# Side-chain replacements in a minibinder against ribosome-binding factor A

The target was ribosome-binding factor A from Brockia lithotrophica, possibly represented by a single domain. The starting minibinder's first two helices lay against a target helix that offered a nonpolar strip of leucine and isoleucine, bordered by histidine, arginines and glutamates. All structures were computer models, and all binding effects were predicted from them rather than measured.

Target sequence: MGKVRAMRVAEGIRREVGELLLRGVKDPRLKHFHVTRVEVSQDLSVARVHVGFLGPEAEEAAAFAALERAAGFFRSEVGKVLGLRHAPEIRFHLDPSARHSQRIQELLREVREEASASPGFAQDSQEPERGTFEEPHG

Starting binder: QNYSRRDRRVLASYEGYGAELLRQSKAQGIPMTRNLLRRFEQLLLEERRDRGSSLPDRVVRRRFRRIERRLRAAQ

Structure prediction before any mutation:
């Protein structure tokens, strides 16, 4: 009973916070966040909002601090849109798994592209041959 | 052993990166070549730098070697 209600509120918070991050905030540093998971306490007093950051790494700490300072704004908007008598306190948590996944995906893409661009890469320590002419297979 | 909070976060990130490398490389059929593992080590060094961690090089290399061993054994 309480578990189903907390899950529904969590889904609503996920949607609303996600929309606010896309269009509803004026600090441009917050545009690089996306919601990955929301967990709401059983008594609906606290919502843990996990966010990934996909902006420049140098900006991450300052952007997250700005996001944390905006928690009251998110709480107010969530309460208004979801019609909650007592909106949960919004606590943001930086979720590194999205960054881990993205960086590994990029690493593997680069390795695949290298292998495609350099057929000799599949052979150990082979240097390119010095060709003196071209002979098309025809 | 008595790492700062920042250093512990970096070490945890290393495990996260290693887990993702294994998962994604298997899903895409990409082998654990010498070049891939070298690039992965560079990624770990960049993570230390980007987080402002003071972990010594020997600690980073030890963790890389442990992850590398697991990755190769999983092939």
């Amino acid at each position: 009973m309480g578990k189903v209600r907390a899950m529904r509120v969590a889904e609503g918070i996920r949607r609303e916070v996600g929309e606010l991050l896309l269009r509803g905030v004026k600090d441009p540093r917050l545009k690089h966040f996306h919601v990955t998971r929301v967990e709401v306490s059983q008594d609906l007093s606290v919502a843990r909002v996990h966010v990934g950051f996909l902006g420049p790494e140098a900006e991450e700490a300052a952007a997250f601090a700005a996001l944390e300072r905006a928690a009251g704004f998110f709480r107010s908007e969530v309460g208004k849109v979801l019609g909650l008598r007592h909106a949960p306190e919004i606590r943001f948590h930086l979720d590194p798994s999205a960054r881990h996944s993205q960086r590994i995906q990029e690493l593997l893409r680069e390795v695949r592209e290298e292998a495609s661009a350099s057929p000799g890469f599949a052979q150990d320590s082979q240097e390119p041959e010095r060709g003196t002419f071209e002979e098309p297979h025809g | 052993q008595n790492y700062s909070r920042r250093d512990r976060r970096v070490l945890a990130s290393y495990e996260g990166y290693g887990a993702e490398l294994l998962r994604q490389s298997k899903a895409q059929g990409i082998p654990m070549t010498r070049n891939l593992l070298r690039r992965f080590e560079q990624l770990l060094l960049e993570e230390r730098r980007d987080r402002g961690s003071s972990l010594p090089d020997r600690v980073v290399r030890r963790r890389f070697r442990r992850i590398e061993r697991r990755l190769r054994a999983a092939q």

## 1. Glu41→Arg

Glu41→Arg was predicted to leave affinity steady. Neither side chain at this position in the binder's second helix made lasting contact with the target, and the starting design remained the current lead.

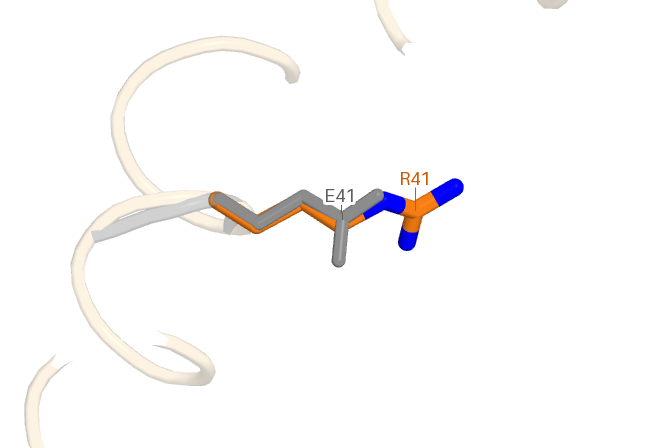
Glu41→Arg, with no target residue near enough to draw; close-ups show old side chains in gray, new ones in orange and target residues in blue. Only one of the repeated predictions is pictured each time, with dashes for its possible hydrogen bonds; the description keeps to bonds found in a majority of the models.

## 2. Gly16→Leu

The computed effect of Gly16→Leu on binding was neutral, and it was not kept. In the first helix, leucine packed against target His100, which glycine had only grazed, but binder Gln24 lost its side-chain hydrogen bond with target Ser101.

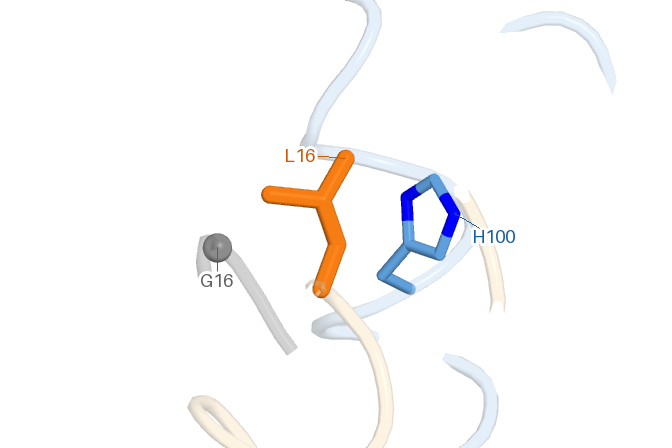
Gly16→Leu beside target His100.

## 3. Tyr17→Leu/Gln24→Lys/Asp50→Glu

On this prediction, Tyr17→Leu/Gln24→Lys/Asp50→Glu made binding weaker. Leu17 lacked tyrosine's packing and hydrogen bond with target Arg103, and Lys24 lacked glutamine's bonds to the backbone of target Ser101 and Gln105. These first-helix losses apparently outweighed a new salt bridge from Glu50 to target Arg103.

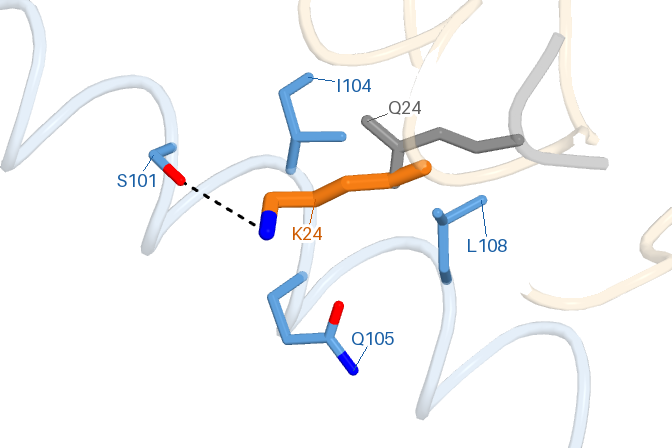
Gln24→Lys with target Ser101, Ile104, Gln105 and Leu108.

## 4. Leu36→Ile/Phe40→Lys/Asp50→Pro

The Leu36→Ile/Phe40→Lys/Asp50→Pro mutant's predicted engagement with the target faded sharply, and it could not be placed reliably. Binder Leu36 and Phe40 had together covered target Ile104, Leu107 and Leu108. A charge on that nonpolar strip or a proline in the second helix could each have been costly.

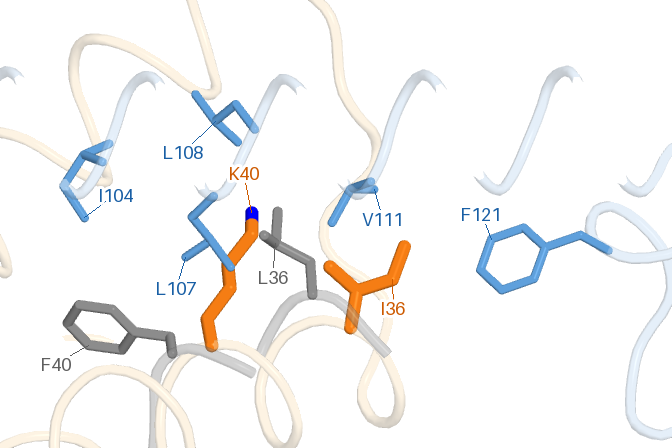
Phe40→Lys and Leu36→Ile overlaid on the earlier pose, near target Ile104, Leu107, Leu108 and Val111.

## 5. Arg5→Glu

Arg5→Glu seemed to leave predicted affinity where it was. This position, early in the first helix, had no stable target partner with either charge, and the current lead was unchanged.

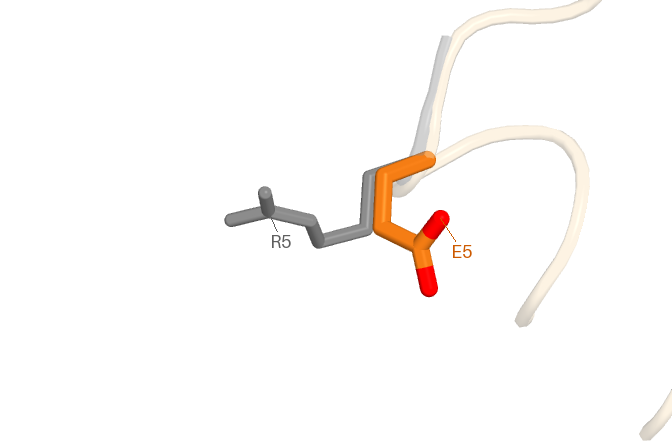
Arg5→Glu, with no target residue within drawing range.

## 6. Gly16→Leu/Glu20→Trp

When Gly16→Leu/Glu20→Trp was introduced, predicted binding improved greatly, and this mutant became the current lead. Trp20 kept glutamate's packing on target His100, Ser101 and Ile104, extended it to Leu54 and Ser97, and hydrogen-bonded to Ser97. The pose shifted: Leu16 reached target Thr36 and Ser97, binder Ala12 and Glu15 met the target strand carrying His34 and Arg37, and binder Tyr17 moved its hydrogen bond from target Arg103 to Arg99.

Because Leu16 alone had been neutral, the gain probably required the broad indole ring, which seemed to link the target's helix to its neighboring loops. Leu16 may have helped in the new pose.

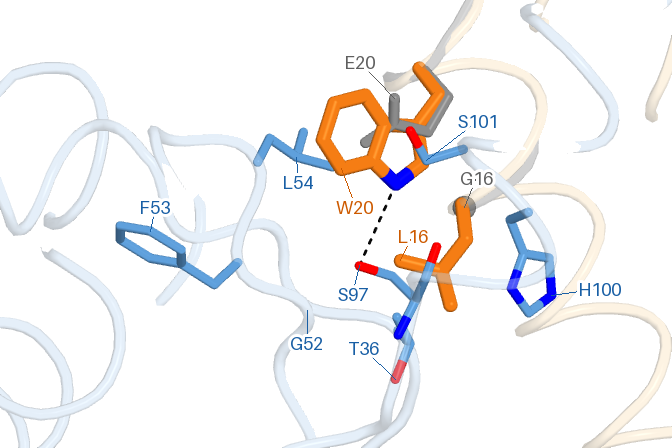
Glu20→Trp and Gly16→Leu with target Thr36, Leu54, Ser97, His100 and Ser101.

## 7. Glu47→Met/Arg51→Glu

With Glu47→Met/Arg51→Glu, predicted affinity fell steeply, and no dependable pose emerged. Methionine could not keep the salt bridge from binder Glu47 to target Arg99. Removing the positive charge at position 51, near that same arginine, evidently did not compensate.

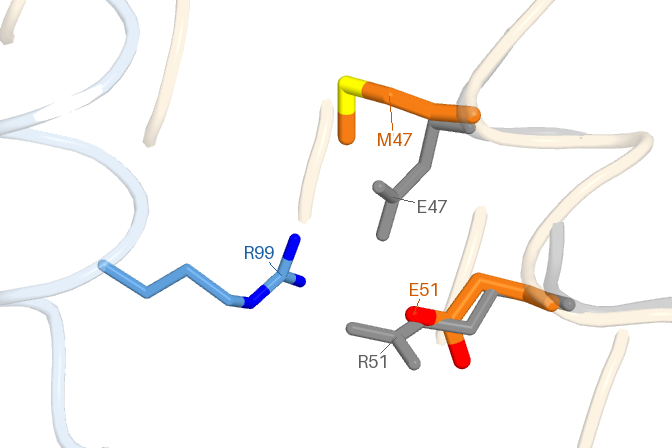
Arg51→Glu and Glu47→Met overlaid on the earlier pose beside target Arg99.

## 8. Gln28→Tyr/Asn35→Ser

The computed effect of Gln28→Tyr/Asn35→Ser was strongly detrimental, with the binder's placement uncertain. Flanking the binder's connecting loop, Gln28 had hydrogen-bonded to target Arg112 and Asn35 to target Glu114. Bulkier tyrosine and shorter serine may have failed to reproduce those bonds.

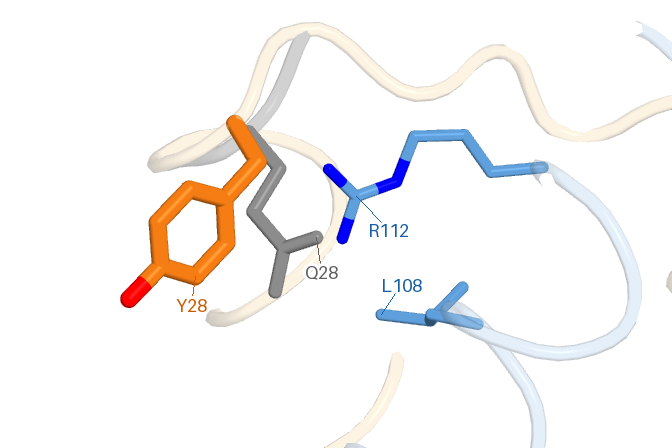
Gln28→Tyr overlaid on the earlier pose near target Leu108 and Arg112.

## 9. Gln24→Leu/Arg39→Met

Gln24→Leu/Arg39→Met was expected to make binding weaker. Leu24 still packed on target Ile104 and Gln105 but could form no side-chain hydrogen bonds. Met39 packed on target Leu107, Glu110 and Val111 but gave up arginine's salt bridges to Glu110 and Glu114. Nonpolar contact appeared to be a poor substitute for these polar pairings.

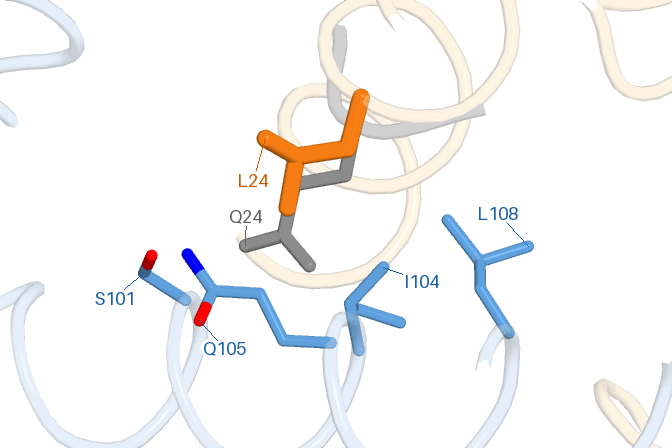
Gln24→Leu with target Ser101, Ile104, Gln105 and Leu108.

## 10. Arg9→Leu/Glu46→Arg

Modelled engagement dropped markedly in the Arg9→Leu/Glu46→Arg mutant. Leu9 removed a like-charge approach to target Arg37, but Arg46 turned a salt bridge with target Arg103 into a likely repulsion. Binder Glu47 and Asp50 paired with Arg103 instead, while Tyr17 and Trp20 on the first helix lost hydrogen bonds.

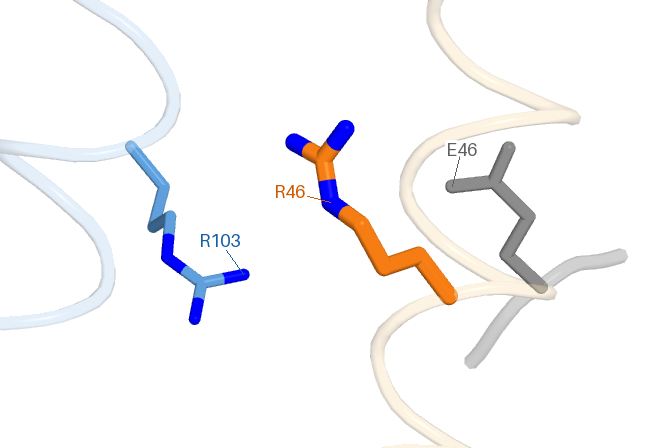
Glu46→Arg beside target Arg103.

## 11. Ala12→Asn/Trp20→Glu/Ile30→Leu

Ala12→Asn/Trp20→Glu/Ile30→Leu left predicted affinity far lower. The pose shifted, Glu20 did not reach target Leu54 or Ser97, and Asn12 lost alanine's packing on target Thr36 and Arg37. In the loop, Leu30 kept isoleucine's partners. The result fitted an anchoring role for Trp20, although Asn12 could also have contributed.

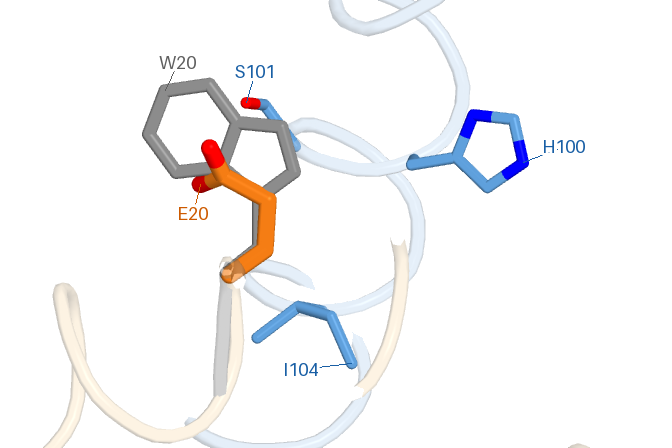
Trp20→Glu with target His100, Ser101 and Ile104.

## 12. Glu15→Arg

Introducing Glu15→Arg into the current lead weakened predicted binding. Glutamate had hydrogen-bonded to target His34. Arginine lost that bond and, although it packed on target Arg14 and Thr36, brought its positive charge close to that of Arg14. This surface seemed to prefer an acidic partner.

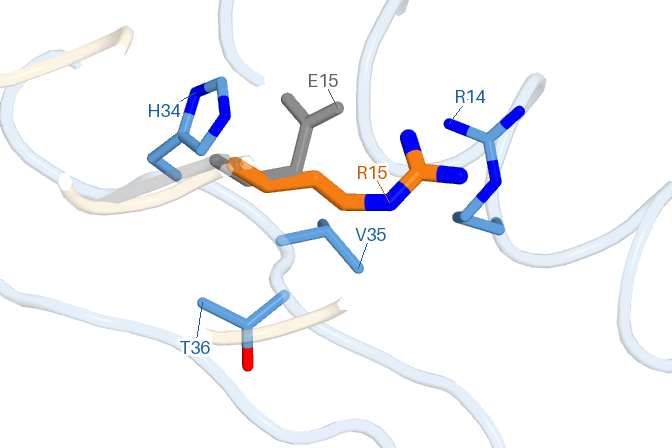
Glu15→Arg with target Arg14, His34, Val35 and Thr36.

## 13. Arg5→Glu

With Arg5→Glu in the binder, predicted affinity rose, and the mutant became the current lead. Whereas arginine had no steady partner, Glu5 formed a salt bridge with target Arg37, despite lying near target Glu39. The same replacement had been neutral in mutant 5, so the pose adopted with Leu16 and Trp20 had probably brought Arg37 within reach.

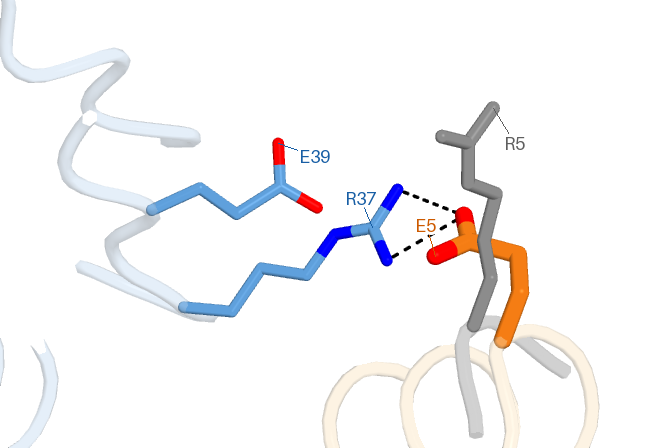
Arg5→Glu with target Arg37 and Glu39.

## 14. Tyr17→Lys/Arg34→Leu

The predicted effect of Tyr17→Lys/Arg34→Leu was highly unfavorable. Lys17 hydrogen-bonded to target His100 but lost the ring's packing on target Arg103, and binder Glu15 and Leu16 lost contacts with the target strand. Position 34 had no lasting target contact in either form, making the loss of tyrosine the likelier cause.

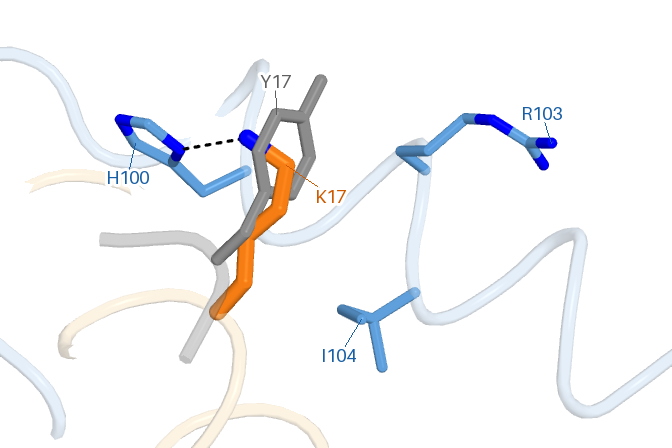
Tyr17→Lys with target His100, Arg103 and Ile104.

## 15. Ala19→Phe

Ala19→Phe was predicted to make binding much weaker. Alanine had nestled against target His34 and Leu54, whereas phenylalanine found no stable contact. The pose shifted, and binder Glu5 lost its salt bridge to target Arg37, suggesting that the ring was too large for this space.

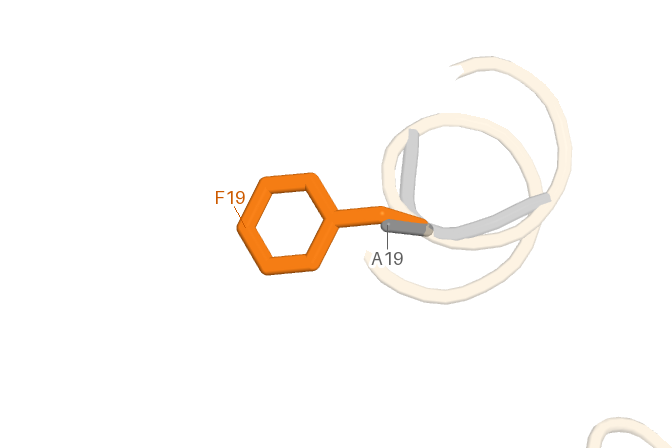
Ala19→Phe, with no target residue close enough to draw.

## 16. Tyr3→Phe/Leu11→Phe/Arg51→Gln

The Tyr3→Phe/Leu11→Phe/Arg51→Gln mutant's computed engagement intensified, and it became the current lead. Neutral Gln51 only brushed target Arg99, plausibly relieving the repulsion of arginine. Positions 3 and 11 made no steady target contact before or after, so contacts could not explain any contribution from them, and no replacement was tested alone.

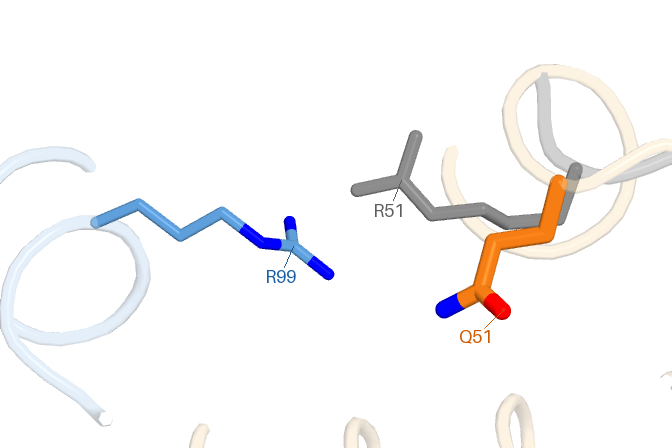
Arg51→Gln beside target Arg99.

## 17. Ala12→Asn/Ser13→Leu

Ala12→Asn/Ser13→Leu appeared to leave modelled affinity much lower. Leu13 packed on target His100 but lacked serine's hydrogen bonds to Arg99 and His100. Asn12 packed on target Thr36 and Arg37, yet the pose shifted and binder Glu15 lost hold of target His34 and Thr36. Either larger side chain may have displaced the first helix.

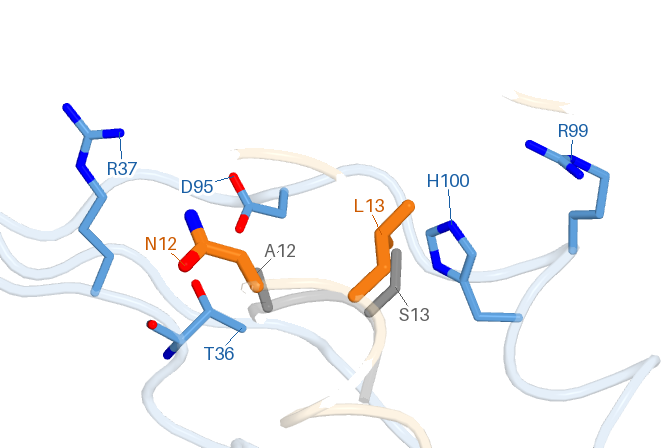
Ser13→Leu and Ala12→Asn with target Thr36, Arg37, Asp95, Arg99 and His100.

## The final design and the target's preferences

The best design overall was mutant 16, which carried Tyr3→Phe/Arg5→Glu/Leu11→Phe/Gly16→Leu/Glu20→Trp/Arg51→Gln. Its interface was modelled with confidence, and its predicted binding was far stronger than that of the starting binder.

Final binder: QNFSERDRRVFASYELYGAWLLRQSKAQGIPMTRNLLRRFEQLLLEERRDQGSSLPDRVVRRRFRRIERRLRAAQ

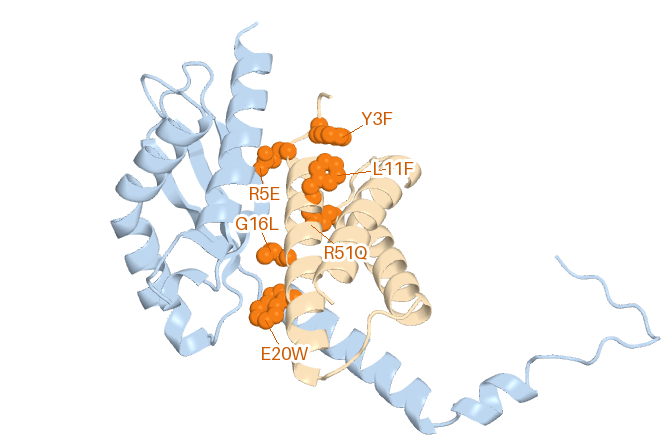
The final complex, with the target in pale blue, the binder in pale orange and side chains that differ from the start as orange spheres.

The predictions favored a large aromatic residue at binder position 20, with tryptophan spanning target Leu54, Ser97 and the helix around His100, flanked by binder Leu16 and Tyr17. Nonpolar binder residues Leu21, Ile30, Leu36 and Phe40 covered the target strip of Ile104, Leu107 and Leu108. Where the first helix lay close to the target, small residues were preferred: alanine at 19 and, less certainly, alanine at 12 and serine at 13.

Around this core, the models favored complementary charges. Binder glutamates at 5, 15, 46 and 47 paired with target Arg37, Arg14, Arg103 and Arg99, respectively, while binder Arg39 met target Glu110 and Glu114. Hydrogen-bonding amides at binder positions 24 and 35 were also retained, although their value was inferred only from combined replacements. The predictions argued against positive charge facing the target's arginines, charge on its nonpolar strip, bulk at binder position 19, and trading established polar bonds for nonpolar packing.